The surface that this nanobody covers on its target, a DUF3052 domain-containing protein from Actinomycetes, is built from loops rich in aspartate and glutamate, flanked by strand and helix residues that include aromatic and aliphatic side chains.

Target sequence: MAATAGPDAGSRFGFAPGQEIQEFGYDTDVDEAVRSAVSDVTGTDLVDEEYSDVVDGAIIWWRDDDGDESDLTDLLVDALDNLDDAGTIVVLTPKPGRGGHVGPAVVEDAARTAGLQPTGSVAAGADWNGLRLLARGRGR

Starting nanobody: QVQLQESGGGLVQPGGSLRLSCAASGTRLRFRRMGWYRQAPGKERELVASIRGAGRAKYAESVEGRFTISRDNVKNTLYLQMNSLKPEDTAMYYCRDYRYDSWGQGTQVTVSS

Structure prediction before any mutation:
Amino acid sequence: MAATAGPDAGSRFGFAPGQEIQEFGYDTDVDEAVRSAVSDVTGTDLVDEEYSDVVDGAIIWWRDDDGDESDLTDLLVDALDNLDDAGTIVVLTPKPGRGGHVGPAVVEDAARTAGLQPTGSVAAGADWNGLRLLARGRGR
Amino acid sequence: QVQLQESGGGLVQPGGSLRLSCAASGTRLRFRRMGWYRQAPGKERELVASIRGAGRAKYAESVEGRFTISRDNVKNTLYLQMNSLKPEDTAMYYCRDYRYDSWGQGTQVTVSS
Repeated sequence: MAATAGPDAGSRFGFAPGQEIQEFGYDTDVDEAVRSAVSDVTGTDLVDEEYSDVVDGAIIWWRDDDGDESDLTDLLVDALDNLDDAGTIVVLTPKPGRGGHVGPAVVEDAARTAGLQPTGSVAAGADWNGLRLLARGRGR
Repeated sequence: QVQLQESGGGLVQPGGSLRLSCAASGTRLRFRRMGWYRQAPGKERELVASIRGAGRAKYAESVEGRFTISRDNVKNTLYLQMNSLKPEDTAMYYCRDYRYDSWGQGTQVTVSS
């Protein structure tokens, strides 16, 4: 049952009560239990791509048909525009063998180009891999 | 709040071309899955084409090779280029935003001699 991955995802992603989390790339293939787990931890609804105020984090659902590495870099730069200096982004990609699979090296390379620091994989349900990226790893 | 407005429909002869436009507000198309659907009289609304992320598109088998979905992120407008039109393409065409399930009012395409 998808609920197993869902209850812990918000905390594993590094989110906390009261935080605003921006969501990019929603489609019918997302894991709704993961989305609910984030909202359960924060106590707030996810805000969409049009949200223009400071957010504490973001989740990004990314498939190979969303673009190439350069397109993901551009999205990460856009997400950083609203992100708090200590904020966290989690990029969610379909697992190997699923439609739209994207390897972690692509995400890591895009993240580094955008100035984010990859800090490791996080569990994101049955069909998705999560890769956690920190803004505060940016610098000299 | 998403608002979608279609235009560009009309009467065209078989083999002709039309370009439909969907002007969007309240959403940035760059980040959204958007689609074109059509509904012929007496039939259910069906997907024609959809686009997500950086512009990678999917098409119904009946239109693949003839129709092209695209978007202009500066103008925030979704397009459907329709070539080699057939009488079976006659329908009301709708633009859709998948996140909020928002639809435009539609634009009529009629392919007839």

All structures and effects on binding described here are computed rather than measured, and may be mistaken. Residues are numbered sequentially along each chain, not by an antibody scheme. Each design alters the template, the best nanobody so far, which is initially the starting sequence.

The first design combines Gly53Arg and Arg56Lys in CDR2 and scores below the template. In the template, Gly53 grazes the target's Asp66, while Arg56 hydrogen-bonds to the backbone of target Asp64 and rests against Asp65 and Gly67. The variant cannot be placed reliably, but a bulky arginine may crowd this loop despite its complementary charge.

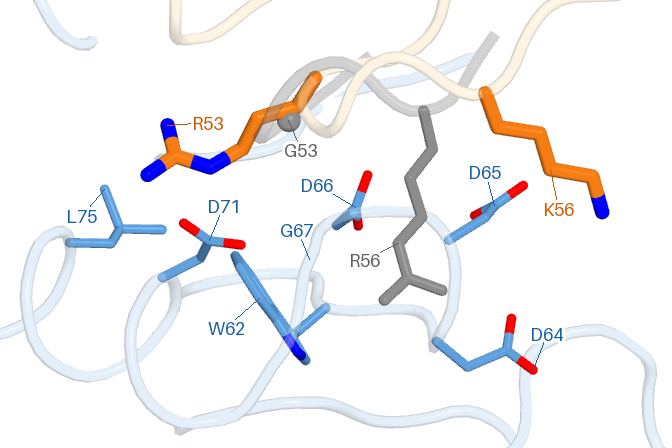
Arg56Lys and Gly53Arg near target Asp64 to Gly67, with old side chains in gray, new ones in orange and target residues in blue. Only one of the repeated predictions is pictured each time, with dashes for its possible hydrogen bonds; the text counts only contacts that most of the models share.

Arg28Thr in CDR1, paired with Arg99Tyr in CDR3, underperforms in silico. Arg28 forms a salt bridge with the target's Glu50, and Arg99 forms salt bridges with its Glu23 and Glu49. Neutral replacements cannot pair charges in this way, which may be why no dependable binding mode emerges.

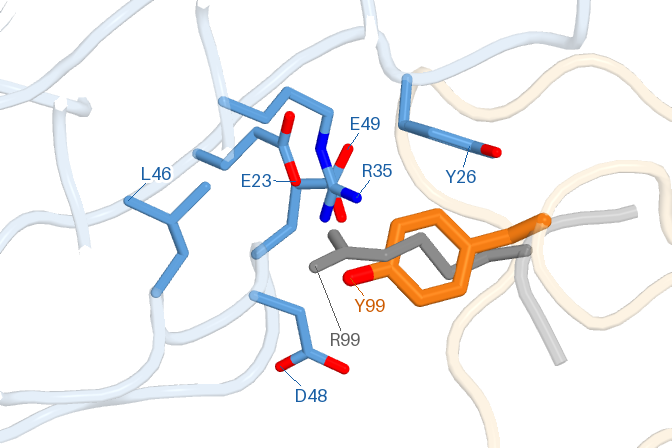
Arg99Tyr among target Glu23, Tyr26, Arg35, Asp48 and Glu49.

With Thr27Ile and Gly53Ala, the design scores about level with the template, which is retained. Before and after, position 27 only brushes the target's Glu50 and position 53 its Asp66. Modest hydrophobic additions at these marginal contacts appear to matter little.

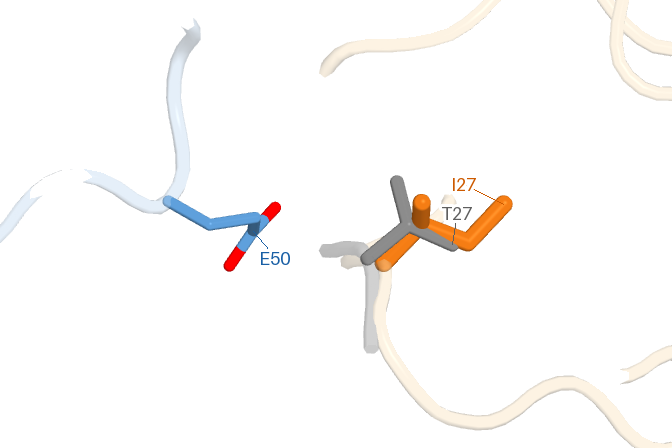
Thr27Ile beside target Glu50.

Arg28Ser together with Arg99Tyr scores below the template. The same arginines are removed as before, and the modelled complex is again uncertain. Serine's smaller side chain does not rescue the combination.

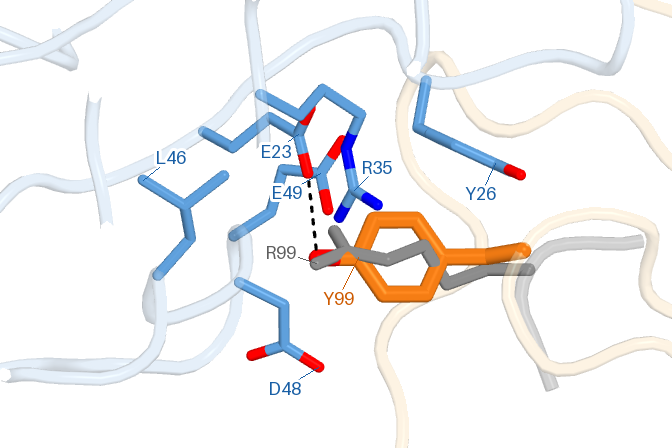
Arg99Tyr with target Glu23, Tyr26, Leu46, Asp48 and Glu49.

The next design, Arg56His with Tyr100His, underperforms in silico. It replaces both the arginine lying along the target's Asp64 to Gly67 loop and the CDR3 tyrosine that hydrogen-bonds to target Asp48. Histidine can donate hydrogen bonds but is shorter than either and mostly uncharged. Without a trustworthy pose, the cause remains open.

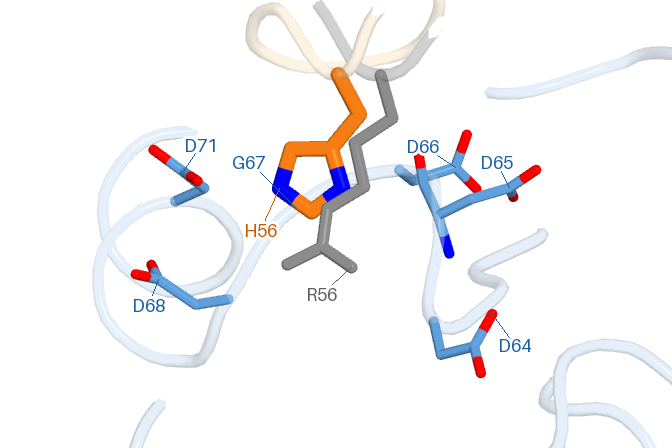
Arg56His beside target Asp64, Asp65, Asp66 and Gly67.

Phe31Trp combined with Arg99Tyr scores far above the template and takes its place. Phe31 lay against the target's Phe24, Glu49, Leu75 and Asp78. Trp31 keeps Leu75, reaches Trp62 and Asp74, and hydrogen-bonds to Asp78. An indole seems well suited here, offering a broad nonpolar face and an NH donor that phenylalanine lacks.

Tyr99 trades the arginine's salt bridges for a hydrogen bond to target Glu23, still packs against Tyr26 and Asp48, and no longer sets a positive charge near the target's Arg35. Since Tyr99 also appeared in designs that scored lower, its effect may depend on Trp31 or on keeping Arg28.

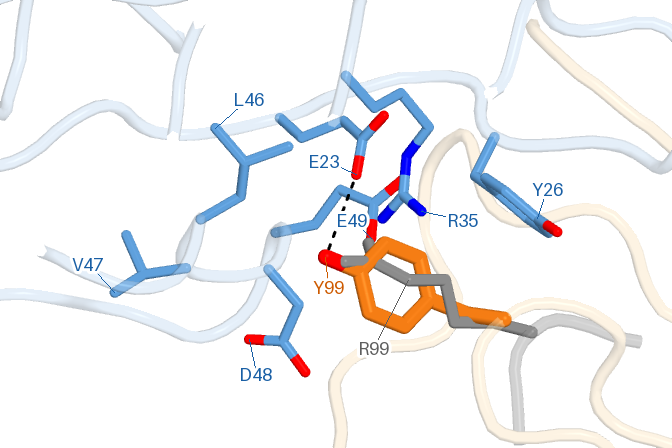
Arg99Tyr near target Glu23, Tyr26, Arg35 and Asp48.

Against this new template, Trp31Tyr with Arg56Tyr underperforms by a wide margin in silico. The pair removes the indole from beside the target's Trp62 and Leu75, along with a salt bridge that Arg56 now makes to target Asp71. The variant's position is unresolved, but tyrosine's smaller ring and differently placed donor may substitute poorly for tryptophan.

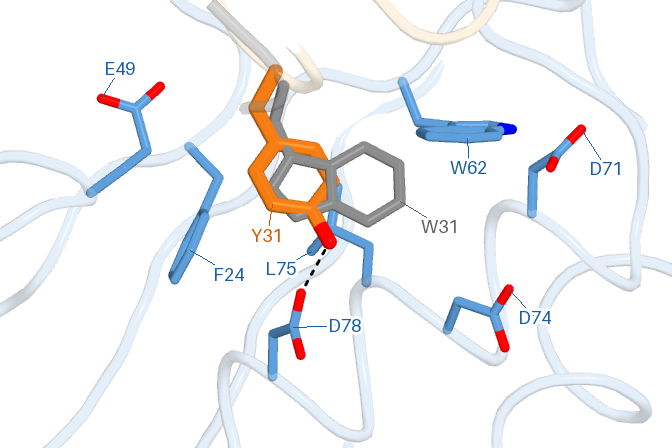
Trp31Tyr near target Trp62, Asp74, Leu75 and Asp78.

Tyr98Ser and Tyr100Asn, both in CDR3, together score far below the template. Tyr98 lightly touches the target's Tyr26, Asp27 and Thr28, and Tyr100 packs against and hydrogen-bonds to its Asp48. No clear pose is found with the small polar replacements, suggesting that ring bulk supports the interface or the loop's shape.

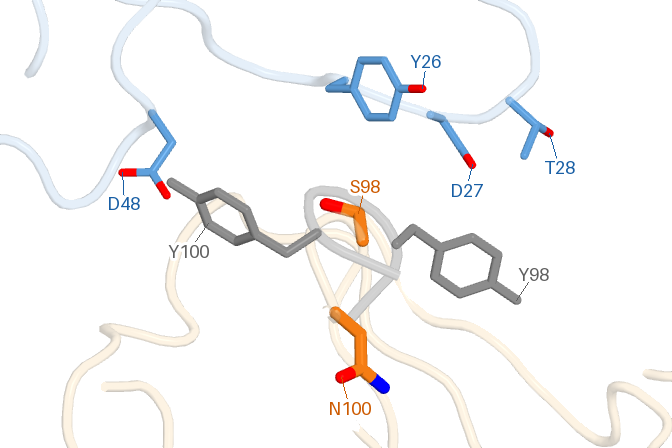
Tyr98Ser and Tyr100Asn with target Tyr26, Asp27, Thr28 and Asp48.

A design carrying Arg28Ser, Arg32Gln, Met34Val and Arg52Lys outperforms the template in silico, and all these changes are carried forward. Arg28, which by now only leaned on the target's Glu50, becomes a serine that also hydrogen-bonds to Glu49. Gln32 gives up salt bridges to target Asp48 and Glu49, but lies against Gly25 and Tyr26 and bonds to Glu49 through its backbone. Lys52 keeps the salt bridges to target Asp65 and Asp66 while losing that to Asp27. Position 34 has no lasting target contact in either form.

New backbone hydrogen bonds also join the binder's Trp31 to target Glu49 and its Arg33 to target Tyr26, although binder Thr27 loses its bond to target Glu50, and Lys58 its salt bridge to Asp65. Shorter side chains may let CDR1 settle closer, but no single change can be credited.

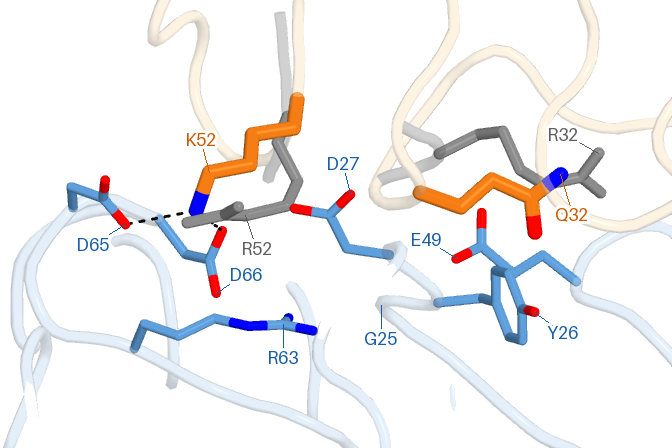
Arg52Lys and Arg32Gln with target Tyr26, Asp27, Glu49, Asp65 and Asp66.

Arg56His and Tyr100His, applied to this template, score above it and are adopted. His56 rests on the target's Asp65 just as the arginine did, and His100 preserves the packing and hydrogen bond with Asp48. Elsewhere, binder Lys52 gains packing against target Asp66, while Ser28 loses its hydrogen bond. These small shifts do not explain the gain. The same pair lowered the starting design's score, so its value evidently depends on the surrounding sequence.

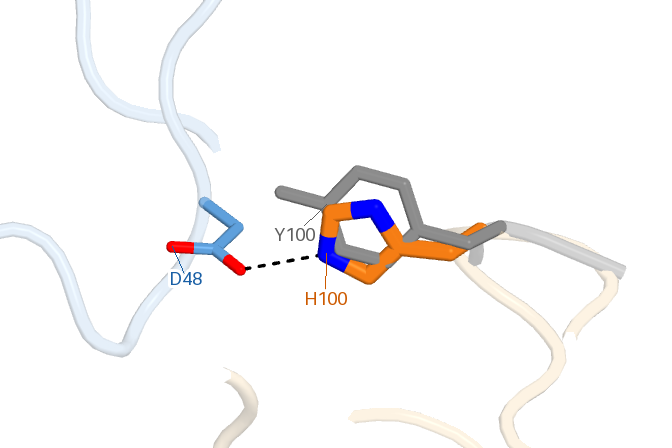
Tyr100His beside target Asp48.

Gly26Asp with Thr27Ile underperforms the updated template in silico. Both positions stay at the fringe, near the target's Asp48 and Glu50, and binder Ser28 regains its hydrogen bond to target Glu49. Because Ile27 was tolerated in an earlier design, suspicion falls on Asp26, which brings negative charge toward acidic residues and removes a flexible glycine.

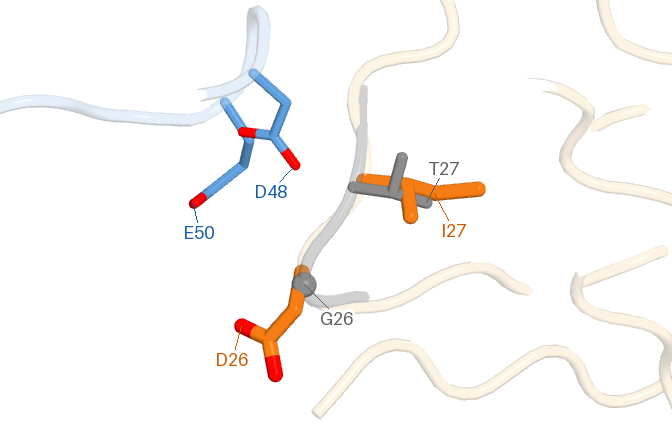
Gly26Asp and Thr27Ile near target Asp48 and Glu50.

The combination of Ser28Thr and Arg30Ser scores below the template. Thr28 sits against the target's Glu49 and Glu50 as serine did. Ser30, however, merely skims Glu49, whereas Arg30 formed a salt bridge with Asp78 on a target helix. That lost charge pair is the likelier cause.

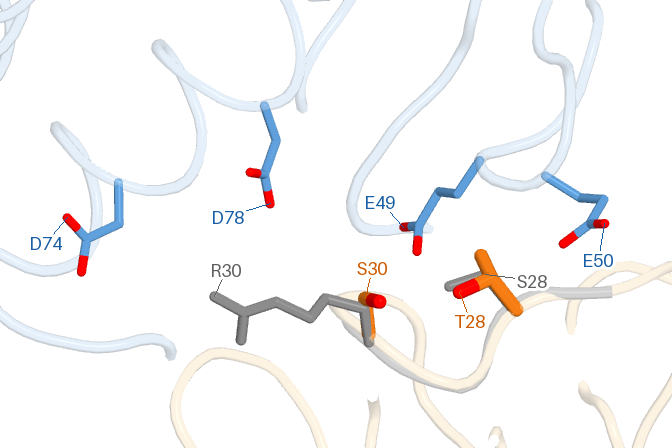
Ser28Thr and Arg30Ser with target Glu49, Glu50 and Asp78.

Ser28Tyr, Gly53Ala, Ala54Val and Tyr99Asn together fall far below the template in score, and the model finds no convincing placement. Ala54 shares a backbone hydrogen bond with the target's Asp66 and packs against Asp71, where a branched valine may not fit. Asn99 lacks the ring that lay against target Glu23, Tyr26 and Asp48, and Tyr28 adds bulk beside Glu49 and Glu50. Any of these could contribute, while Ala53 was tolerated before.

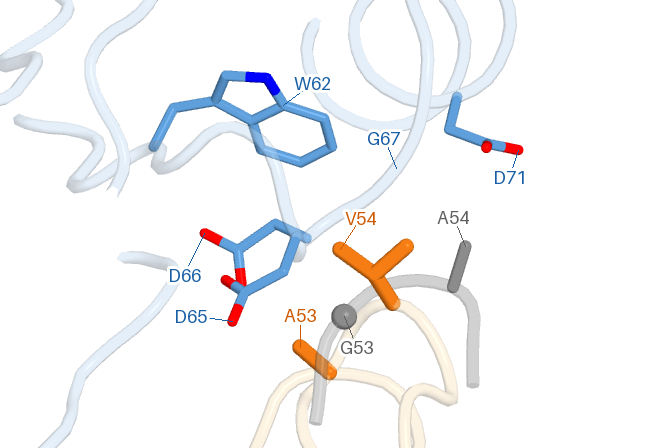
Ala54Val and Gly53Ala, laid onto the template's pose, near target Asp65, Asp66, Gly67 and Asp71.

Trp31Arg with Arg33Asn heavily underperforms in silico. The design gives up the indole's packing on the target's Trp62 and Leu75, as well as the salt bridge from Arg33 to target Asp27. Its binding mode is uncertain, but moving an arginine to a partly nonpolar site is unlikely to repay either loss.

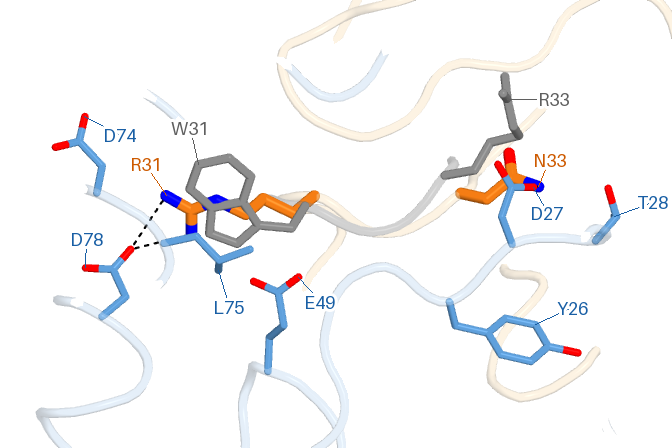
Trp31Arg and Arg33Asn with target Asp27, Glu49, Leu75 and Asp78.

Arg33Glu with Tyr98Phe scores far below the template. Glu33 would face the target's Asp27 with a like charge, and Phe98 removes the hydroxyl from a ring that now packs against target Tyr26 and Thr28. Repulsion is the more plausible explanation, though no reliable structure is available to confirm it.

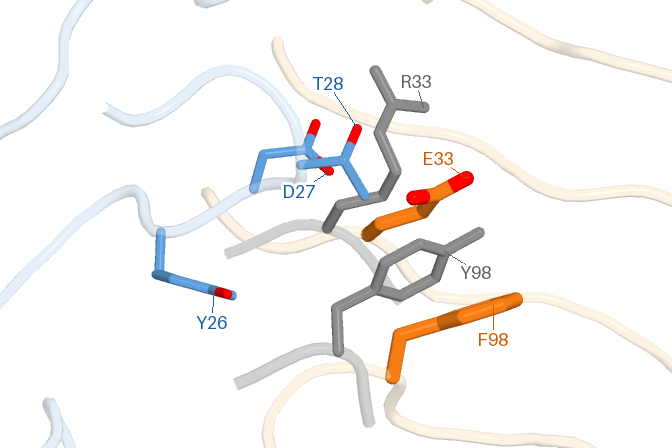
Arg33Glu and Tyr98Phe beside target Tyr26, Asp27 and Thr28.

The best design overall therefore carries Arg28Ser, Phe31Trp, Arg32Gln, Met34Val, Arg52Lys, Arg56His, Arg99Tyr and Tyr100His. It scores far above the starting nanobody, and its interface is predicted with confidence.

Final nanobody: QVQLQESGGGLVQPGGSLRLSCAASGTSLRWQRVGWYRQAPGKERELVASIKGAGHAKYAESVEGRFTISRDNVKNTLYLQMNSLKPEDTAMYYCRDYYHDSWGQGTQVTVSS

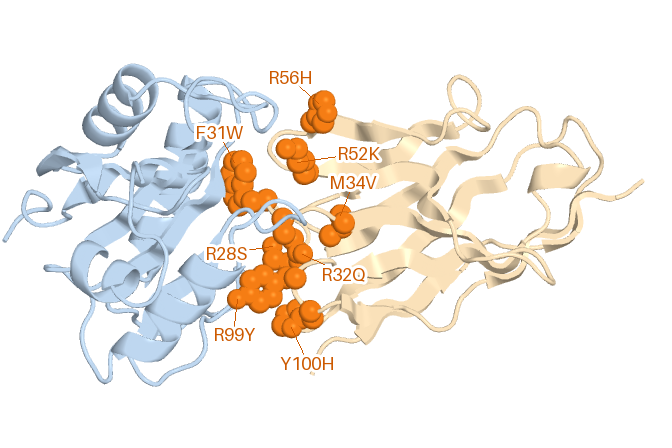
The final complex, with the target in pale blue, the binder in pale orange and side chains that differ from the start as orange spheres.

On this target, the predictions favor well-placed positive charges supported by aromatic packing. In CDR1, that means tryptophan at 31 against the target's Trp62, Leu75 and Asp78, with arginines at 30 and 33 pairing with its Asp78 and Asp27. In CDR2, they favor a basic residue at 52 facing target Asp65 and Asp66, and small residues at 53 and 54. In CDR3, they favor rings that can hydrogen-bond: tyrosines at 98 and 99 around target Tyr26, and histidine or tyrosine at 100 against Asp48.

Not every acidic residue needs a salt bridge, since Ser28, Gln32 and His56 serve in place of arginines once the rest of the interface supports them. The predictions disfavor acidic side chains at 26 and 33, added bulk at 53 and 54 beyond alanine, and small polar replacements for the aromatic residues, although each of these lessons comes from changes made in combination.